Substitutions in an antibody against a MoaD/ThiS family protein

The target was a MoaD/ThiS family protein from Methanomicrobiales: MPERNKRGNNVIKIRIRAFARFREIFGEETELSVPDGTTLAGALAEFAARSPEGRGALYEPGGALHRYVVLMKNGARIGHASAGADVLREGDELVVYPPVAGG

The starting binder was an antibody Fv, the paired heavy-chain and light-chain variable domains: VH: EVQLVESGGGLVQPGGSLRLSCAASGFTFSSYDMNWVRQAPGKGLEWVSYISSSSRYIYYADSVKGRFTISRDNAKNSLYLQMNSLRAEDTAVYYCARLKPFKRDGIQLGYFDYWGQGTLVTVSS VL: DIVMTQSPLSLPVTPGEPASISCRSSQSLLYIFGFNLLDWYLQKPGQSPQLLIYLASNRASGVPDRFSGSGSGTDFTLKISRVEAEDVGVYYCMQNYSLFTFGQGTRLEIK

Predicted complex (target, then binder):
Amino acid sequence: MPERNKRGNNVIKIRIRAFARFREIFGEETELSVPDGTTLAGALAEFAARSPEGRGALYEPGGALHRYVVLMKNGARIGHASAGADVLREGDELVVYPPVAGG
Amino acid sequence: EVQLVESGGGLVQPGGSLRLSCAASGFTFSSYDMNWVRQAPGKGLEWVSYISSSSRYIYYADSVKGRFTISRDNAKNSLYLQMNSLRAEDTAVYYCARLKPFKRDGIQLGYFDYWGQGTLVTVSS
Amino acid sequence: DIVMTQSPLSLPVTPGEPASISCRSSQSLLYIFGFNLLDWYLQKPGQSPQLLIYLASNRASGVPDRFSGSGSGTDFTLKISRVEAEDVGVYYCMQNYSLFTFGQGTRLEIK
């Protein structure tokens, strides 16, 4: 039977892996439980909120993801503009990393 | 009523220092990210600096990096800009501006919804 | 490093006629959910700037419906369907995708 939140909606579990400087801020791997229908963008916002440094590490002052943030879903690179339409599924693995060497 | 009141402007020599203040009222100051924006006489708007509500994140325009320091005191509802090593090109009216959050699906975007009246800084020999 | 370019820089208008202001960014401002991270501000004579349009097309509270914003990606337009005397001032676009950058401003004046 599917897991449900307080409103009776199904809940899915996803994993987010962080590399380089983001690993130091967020830890290497985080499991999130999010409502069914959550997008990649929505999951990232919840992920960022779990750390005091998380929002500023991933987002600009105006609220956009920093342009240097690389997003992957299940091994495929996802563009920032597409993250709002990318609906997650149970067991999806997300990766966030900066492209800067030496992290 | 939201109010932002800048003060601390004046005439200063090149290489000098000034400290600007912005007194906030009519809203929960500690919940808002804040900015400084300047306008040279007869010229357009230039963003100067940003500080997050908790002061954890601070950004500067390249033109002021290393010379200006933004800070805030949430207990006093006040925003500050310490300006050092002032140059003639820093002459401007300085505004403090509140960044209003727009939230959707956990994403937070922002735009400047309230501005103070400004305080004039003149850097001249 | 996003450059915002406005045109025209000066816009004399006859009252009751339409006006159109262009804003171009050096990089796409298209973001998640189709939002374009572009705002418009109006600075009336002797006043501080005030928000007019946010996210390219949304009027701020109290802004008359004769103002409309449109555009996507790199090209944006502010239109005033019928200019009134109270609309005089300088109009600025601003990107908020990477820090904040204003255009040079467009001075709207009554002929």

The site centred on a target loop running through Glu60, Pro61, Gly62, Gly63, Ala64 and Leu65 to Arg67. Heavy-chain Tyr50 and Tyr59 lay against its proline, CDR-H3 met its glycines, and CDR-L1 and CDR-L3 reached along to its arginine. On the flanks, CDR-H2 touched the target around Glu53 and Gly56, and CDR-L1 touched target Ala41 and Gly84.

Residues are numbered sequentially along each chain, not by an antibody numbering scheme. Every structure and change in binding described here was predicted, not measured. Each variant was made from the best design so far, called the working design, and compared with it.

Variant 1. In the modelled complex, the light-chain S98N variant bound about as favorably as the starting design. Ser98, in CDR-L3, only grazed target Glu60, and asparagine did the same. Elsewhere, heavy-chain Arg56 gained a salt bridge to target Glu53, while light-chain Tyr97 came away from target Arg67. Exchanging one small, neutral polar side chain for another apparently added little, and serine stayed.

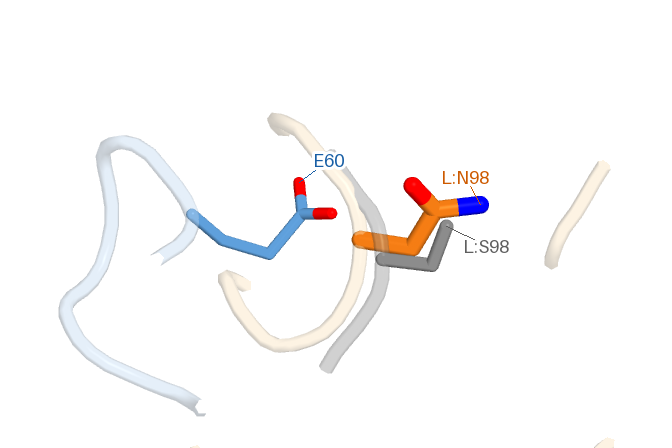
Light-chain S98N is shown beside target Glu60, with the old side chain gray, the new one orange and the target's residues blue. Each close-up shows one of several predicted models, with close polar atoms joined by dashes; a bond that most other predictions lack is treated as absent in the text.

Variant 2. Heavy-chain G106L was predicted to be strongly affinity-reducing. Gly106, in CDR-H3, had made only marginal contact with target Ala45. The variant could not be placed reliably on the target, so there were no new contacts to interpret. The loop may have needed glycine's small size or its unusual backbone freedom, and glycine was kept.

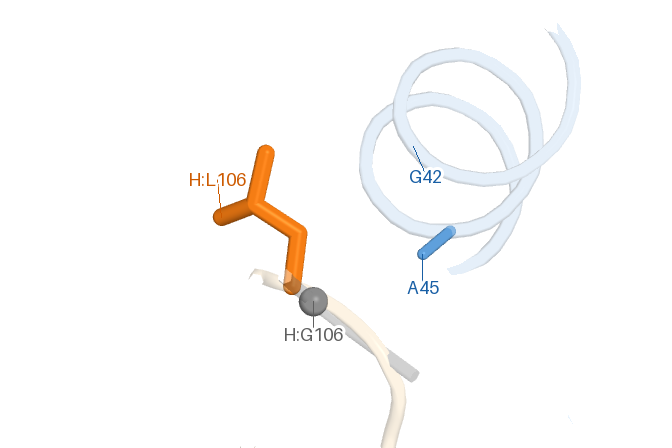
Heavy-chain G106L is shown with target Gly42 and Ala45.

Variant 3. Light-chain S98R produced tighter predicted binding than the working design. Where serine had hardly reached the target, arginine lay against target Glu60 and Arg67 and hydrogen-bonded to the backbone of Leu65. Other contacts shifted: heavy-chain Asp33 and Arg56 gained salt bridges and heavy-chain Leu99 met target Pro61, while heavy-chain Gln108 and light-chain Gln27 lost hydrogen bonds. Longer reach and a positive charge near target Glu60 probably outweighed repulsion from target Arg67. S98R was carried forward.

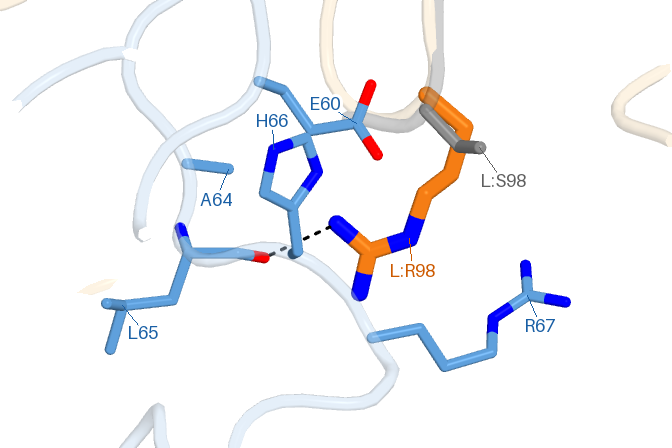
Light-chain S98R is shown with target Glu60, Leu65, Arg67 and their neighbours.

Variant 4. In the computed complex, the heavy-chain G110A variant bound more favorably than the working design. Alanine preserved this CDR-H3 position's backbone-to-backbone hydrogen bond with target Gly62 and added packing against it. Because glycine leaves its backbone exposed, a methyl group plausibly sufficed to fill the gap beside it. Light-chain Asn96 also met target Gly62, and heavy-chain Gln108 recovered its backbone hydrogen bond to target Arg55 as heavy-chain Asp33 lost its salt bridge there. Light-chain Arg98 left target Leu65 and Arg67 and was salt-bridged to Glu60. G110A joined the working design.

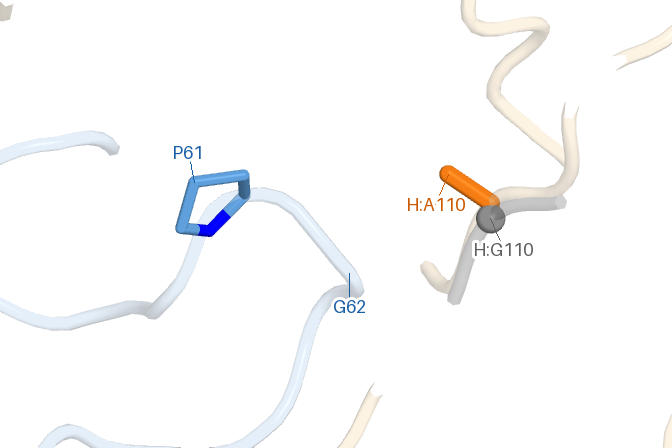
Heavy-chain G110A is shown with target Pro61 and Gly62.

Variant 5. Heavy-chain Q108V was predicted to be roughly affinity-neutral. Glutamine had rested against target Arg55 and hydrogen-bonded to it through its own backbone. Valine retained the packing without the bond, which suggested that neither that bond nor the side-chain amide was essential. Glutamine stayed in the working design.

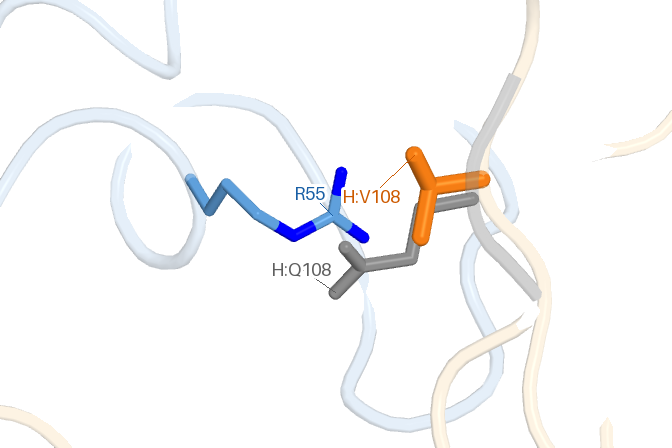
Heavy-chain Q108V is shown with target Arg55.

Variant 6. Heavy-chain L99F, in CDR-H3, gave about the same predicted binding as the working design. Leucine had touched target Pro61, and the larger ring covered Gly62 as well. Light-chain Arg98 also gained contacts, but heavy-chain Ala110 lost both its hydrogen bond and its packing at target Gly62. The gains and losses seemed to cancel, and leucine was retained.

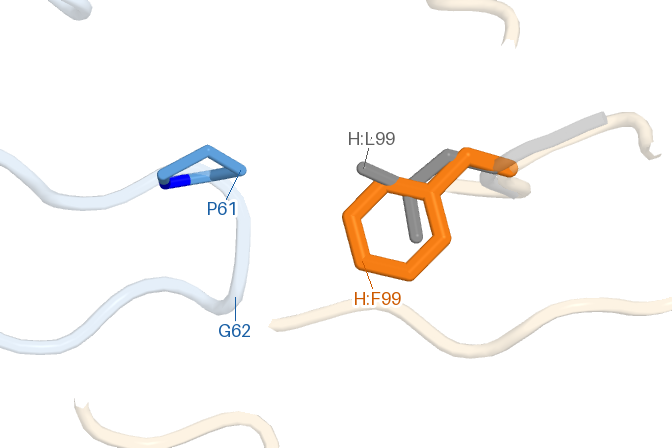
Heavy-chain L99F is shown with target Pro61 and Gly62.

Variant 7. As modelled with the target, the heavy-chain R56W variant bound about as favorably as the working design. Arg56, in CDR-H2, had lain against target Glu53 and formed a salt bridge with it. Tryptophan kept the packing and supplied a hydrogen bond instead, so a positive charge appeared dispensable here. The substitution was not adopted.

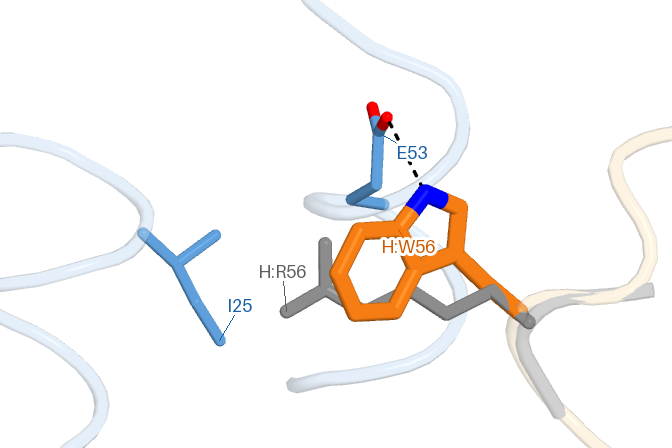
Heavy-chain R56W is shown with target Ile25 and Glu53.

Variant 8. Heavy-chain L109H was computed to be strongly affinity-reducing. Leucine had sat against target Gly63, whereas histidine only brushed Gly62 and Gly63. Neighbouring heavy-chain Gln108 took up contact with target Gly63 but lost its hydrogen bond to Arg55, and both heavy-chain Ile107 and light-chain Phe33 left target Ala41. A flat, polar ring probably fitted poorly where the nonpolar leucine had helped seat CDR-H3. Leucine stayed.

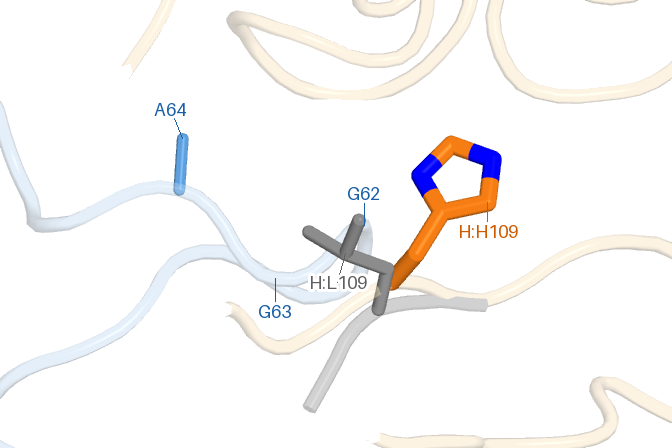
Heavy-chain L109H is shown with target Gly62, Gly63 and Ala64.

Variant 9. Light-chain L99Q produced essentially equivalent predicted binding. This CDR-L3 residue lost its packing against target Pro61 but kept its hydrogen bond to Glu60, which came from the binder's backbone and so did not require leucine. Light-chain Arg98 regained contact with target Leu65 and Arg67, perhaps compensating. The working design was unchanged.

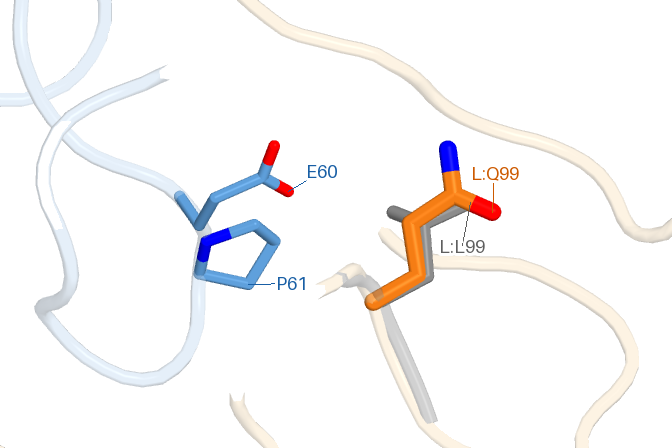
Light-chain L99Q is shown with target Glu60 and Pro61.

Variant 10. In the modelled complex, the light-chain N96T variant bound about as well as the working design. Asparagine had rested on target Gly62, which the shorter, branched threonine scarcely reached. Light-chain Phe100 picked up contact with that glycine, so CDR-L3 seemed able to cover it in more than one way. Asparagine was kept.

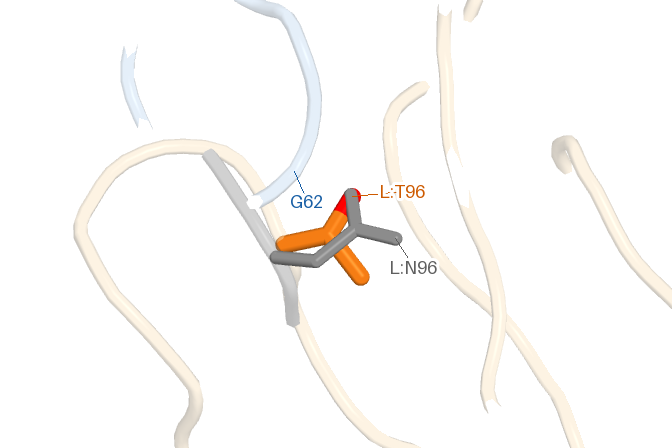
Light-chain N96T is shown with target Gly62.

Variant 11. Light-chain R98D was predicted to be affinity-reducing. The salt bridge with target Glu60 gave way to neighbouring negative charges, and light-chain Asn96 lost its packing against target Gly62. Together with the serine and asparagine results, this suggested that position 98 benefited from a long, positive side chain able to reach the glutamate. Arginine remained.

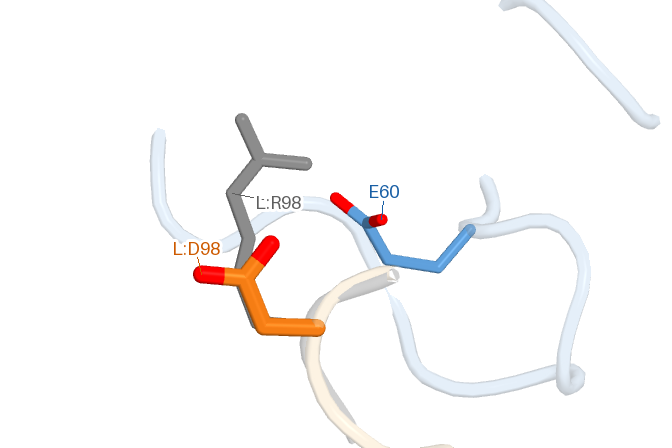
Light-chain R98D is shown with target Glu60.

Variant 12. Heavy-chain Y50M, in CDR-H2, produced looser predicted binding than the working design. Both side chains touched target Pro61, so that contact alone did not explain the difference. Aromatic faces often stack well on proline rings, and flexible methionine may have been a poorer partner. Heavy-chain Ala110 also lost its packing against target Gly62, although light-chain Ile32 gained some at target Gly84. Tyrosine was retained.

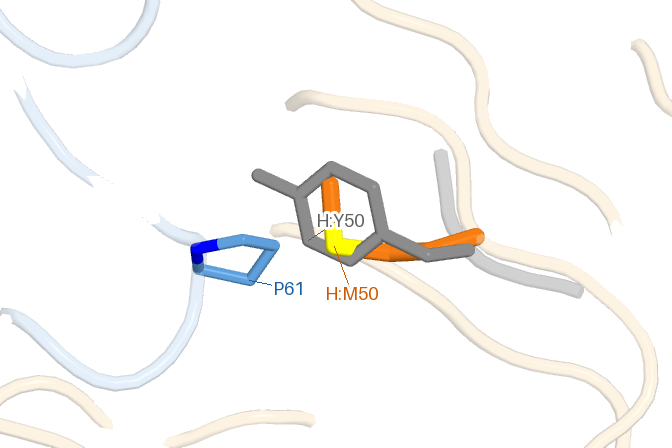
Heavy-chain Y50M is shown with target Pro61.

Variant 13. In the computed complex, the light-chain I32M variant bound about as favorably as the working design. Ile32, in CDR-L1, had only skimmed target Ala41, His80 and Gly84, while methionine settled against Ala41, Ala81 and Gly84. The added contact brought no clear benefit, possibly because holding a flexible side chain still has its own cost. Isoleucine stayed.

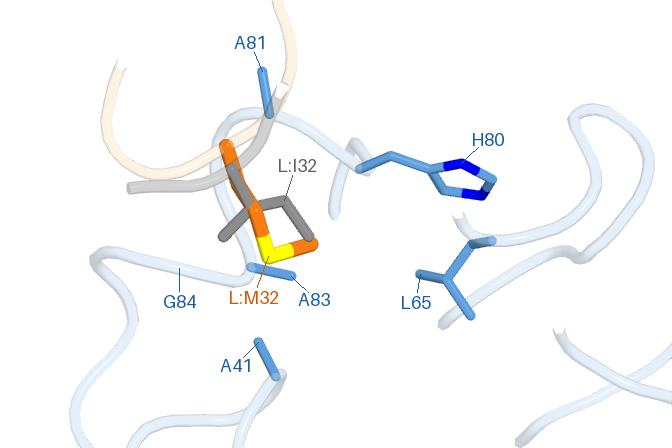
Light-chain I32M is shown with target Ala41, His80, Ala81, Gly84 and nearby residues.

Variant 14. Heavy-chain Y57R was computed to be affinity-reducing. This CDR-H2 tyrosine had lain across target Glu53, Gly56 and Ala57, hydrogen-bonding to the backbones of Glu53 and Ala57. Arginine packed and hydrogen-bonded only at target Gly56 and formed no salt bridge with Glu53. Heavy-chain Ala110 also lost its packing. The broad ring and hydroxyl probably matched this stretch of backbone better than a charged chain, and tyrosine was kept.

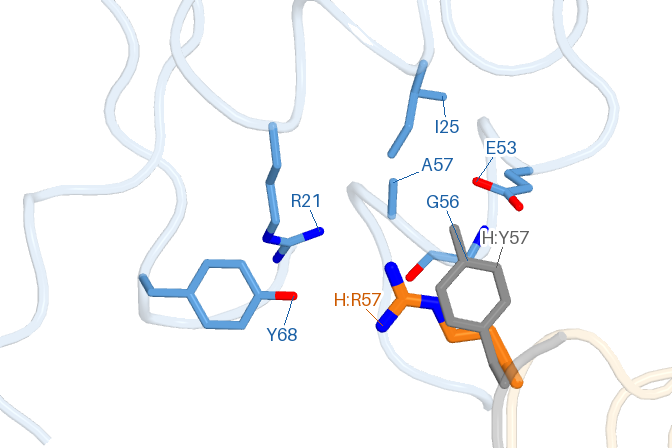
Heavy-chain Y57R is shown with target Glu53, Gly56, Ala57 and surrounding residues.

Variant 15. Light-chain Y31K produced much looser predicted binding. Tyr31, in CDR-L1, had covered target Ala64 and hydrogen-bonded to the backbone of Leu65. Lysine did neither and made only glancing contact with target His80 and Ala81. Despite some new light-chain packing, heavy-chain Tyr57, Gln108 and Ala110 lost contacts, suggesting that the tyrosine helped position the whole binder. The substitution was discarded.

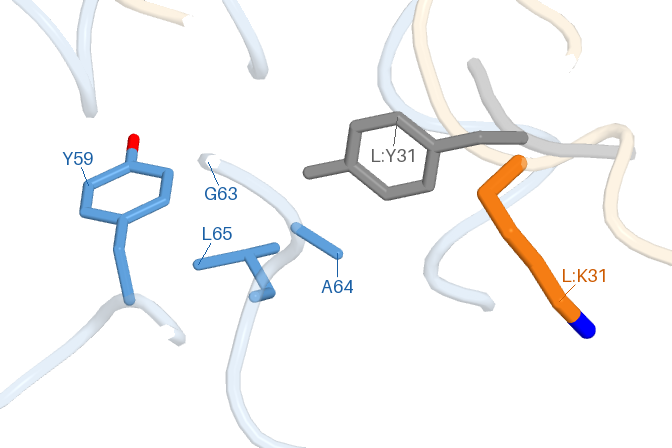
Light-chain Y31K is shown with target Tyr59, Gly63, Ala64 and Leu65.

Variant 16. As modelled with the target, the light-chain Y31L variant bound far less favorably than the working design. Leucine preserved the packing against target Ala64 but had no polar group to bond with the Leu65 backbone. Heavy-chain Leu109 and Ala110 also lost their hold on target Gly63 and Gly62. Nonpolar contact alone seemed insufficient at this position, and tyrosine stayed.

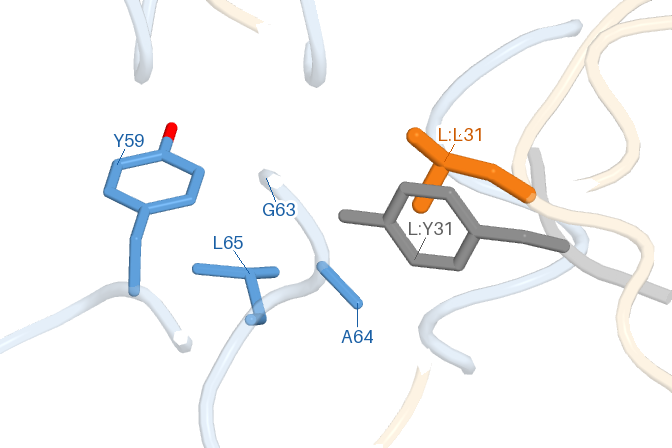
Light-chain Y31L is shown with target Tyr59, Gly63, Ala64 and Leu65.

Variant 17. Heavy-chain R56Y was predicted to be about affinity-neutral. Tyrosine lay against target Glu53 as arginine had, with nothing replacing the salt bridge. This agreed with the tryptophan variant: a large side chain touching the glutamate appeared sufficient. Salt bridges can contribute little when water competes for both charges. Arginine was retained.

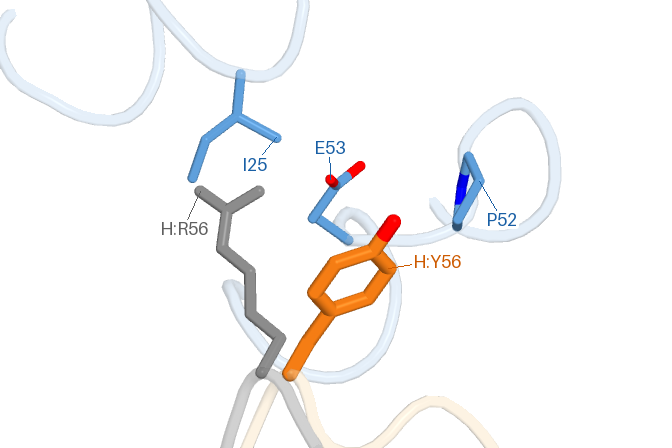
Heavy-chain R56Y is shown with target Ile25, Pro52 and Glu53.

Variant 18. Light-chain Y31H produced looser predicted binding than the working design. Histidine still covered target Ala64 but hydrogen-bonded to the backbone of Gly63 instead of Leu65. Heavy-chain Gln108 and Ala110 lost their backbone hydrogen bonds, and heavy-chain Ile107 left target Ala41. The penalty was smaller than for lysine or leucine, perhaps because a hydrogen-bonding ring partly imitated tyrosine. The substitution was not adopted.

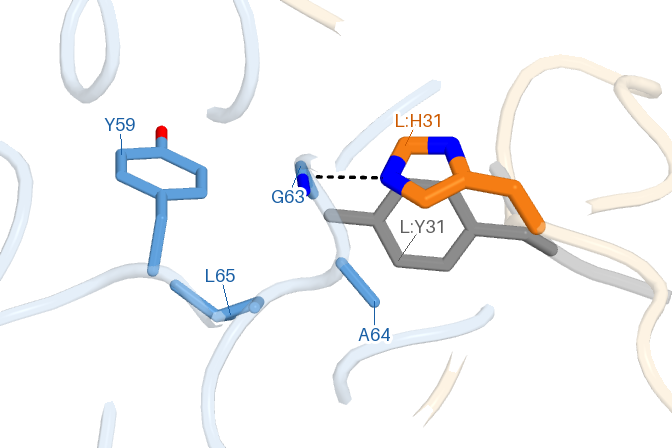
Light-chain Y31H is shown with target Tyr59, Gly63, Ala64 and Leu65.

The best design overall carried light-chain S98R and heavy-chain G110A. It was predicted to bind far more favorably than the starting design, and its interface was modelled with confidence.

Its sequence was: VH: EVQLVESGGGLVQPGGSLRLSCAASGFTFSSYDMNWVRQAPGKGLEWVSYISSSSRYIYYADSVKGRFTISRDNAKNSLYLQMNSLRAEDTAVYYCARLKPFKRDGIQLAYFDYWGQGTLVTVSS VL: DIVMTQSPLSLPVTPGEPASISCRSSQSLLYIFGFNLLDWYLQKPGQSPQLLIYLASNRASGVPDRFSGSGSGTDFTLKISRVEAEDVGVYYCMQNYRLFTFGQGTRLEIK

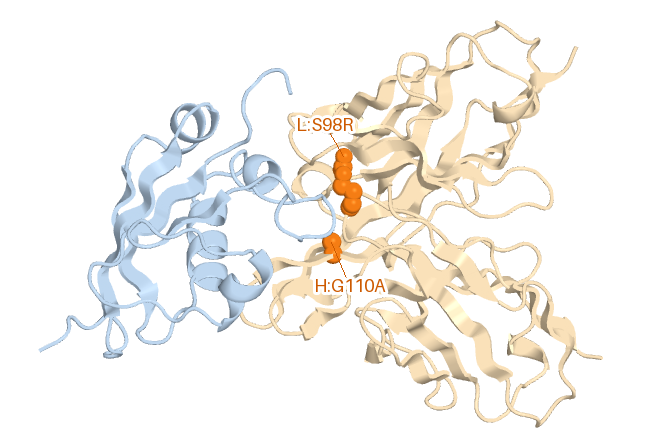
The whole final complex is shown with the target pale blue, the binder pale orange, and the side chains from light-chain S98R and heavy-chain G110A as orange spheres.

The predictions favored a binder that fitted closely around the target loop from Glu60 to Leu65. On the light chain, that meant a long, positive Arg98 beside target Glu60, and Tyr31 offering both a ring to target Ala64 and a hydrogen bond to the Leu65 backbone. On the heavy chain, it meant aromatic Tyr50 against target Pro61, small Ala110 against target Gly62 and nonpolar Leu109 against target Gly63, with Tyr57 holding the target backbone at Glu53 and Ala57.

Heavy-chain positions 56, 99 and 108 and light-chain positions 32, 96 and 99 tolerated the substitutions tried, without predicted gain. The predictions disfavored a negative charge beside target Glu60 and the replacements tried for heavy-chain Tyr50 and Tyr57. Above all, they argued against leucine in place of heavy-chain Gly106, histidine in place of heavy-chain Leu109, and losing the ring of light-chain Tyr31.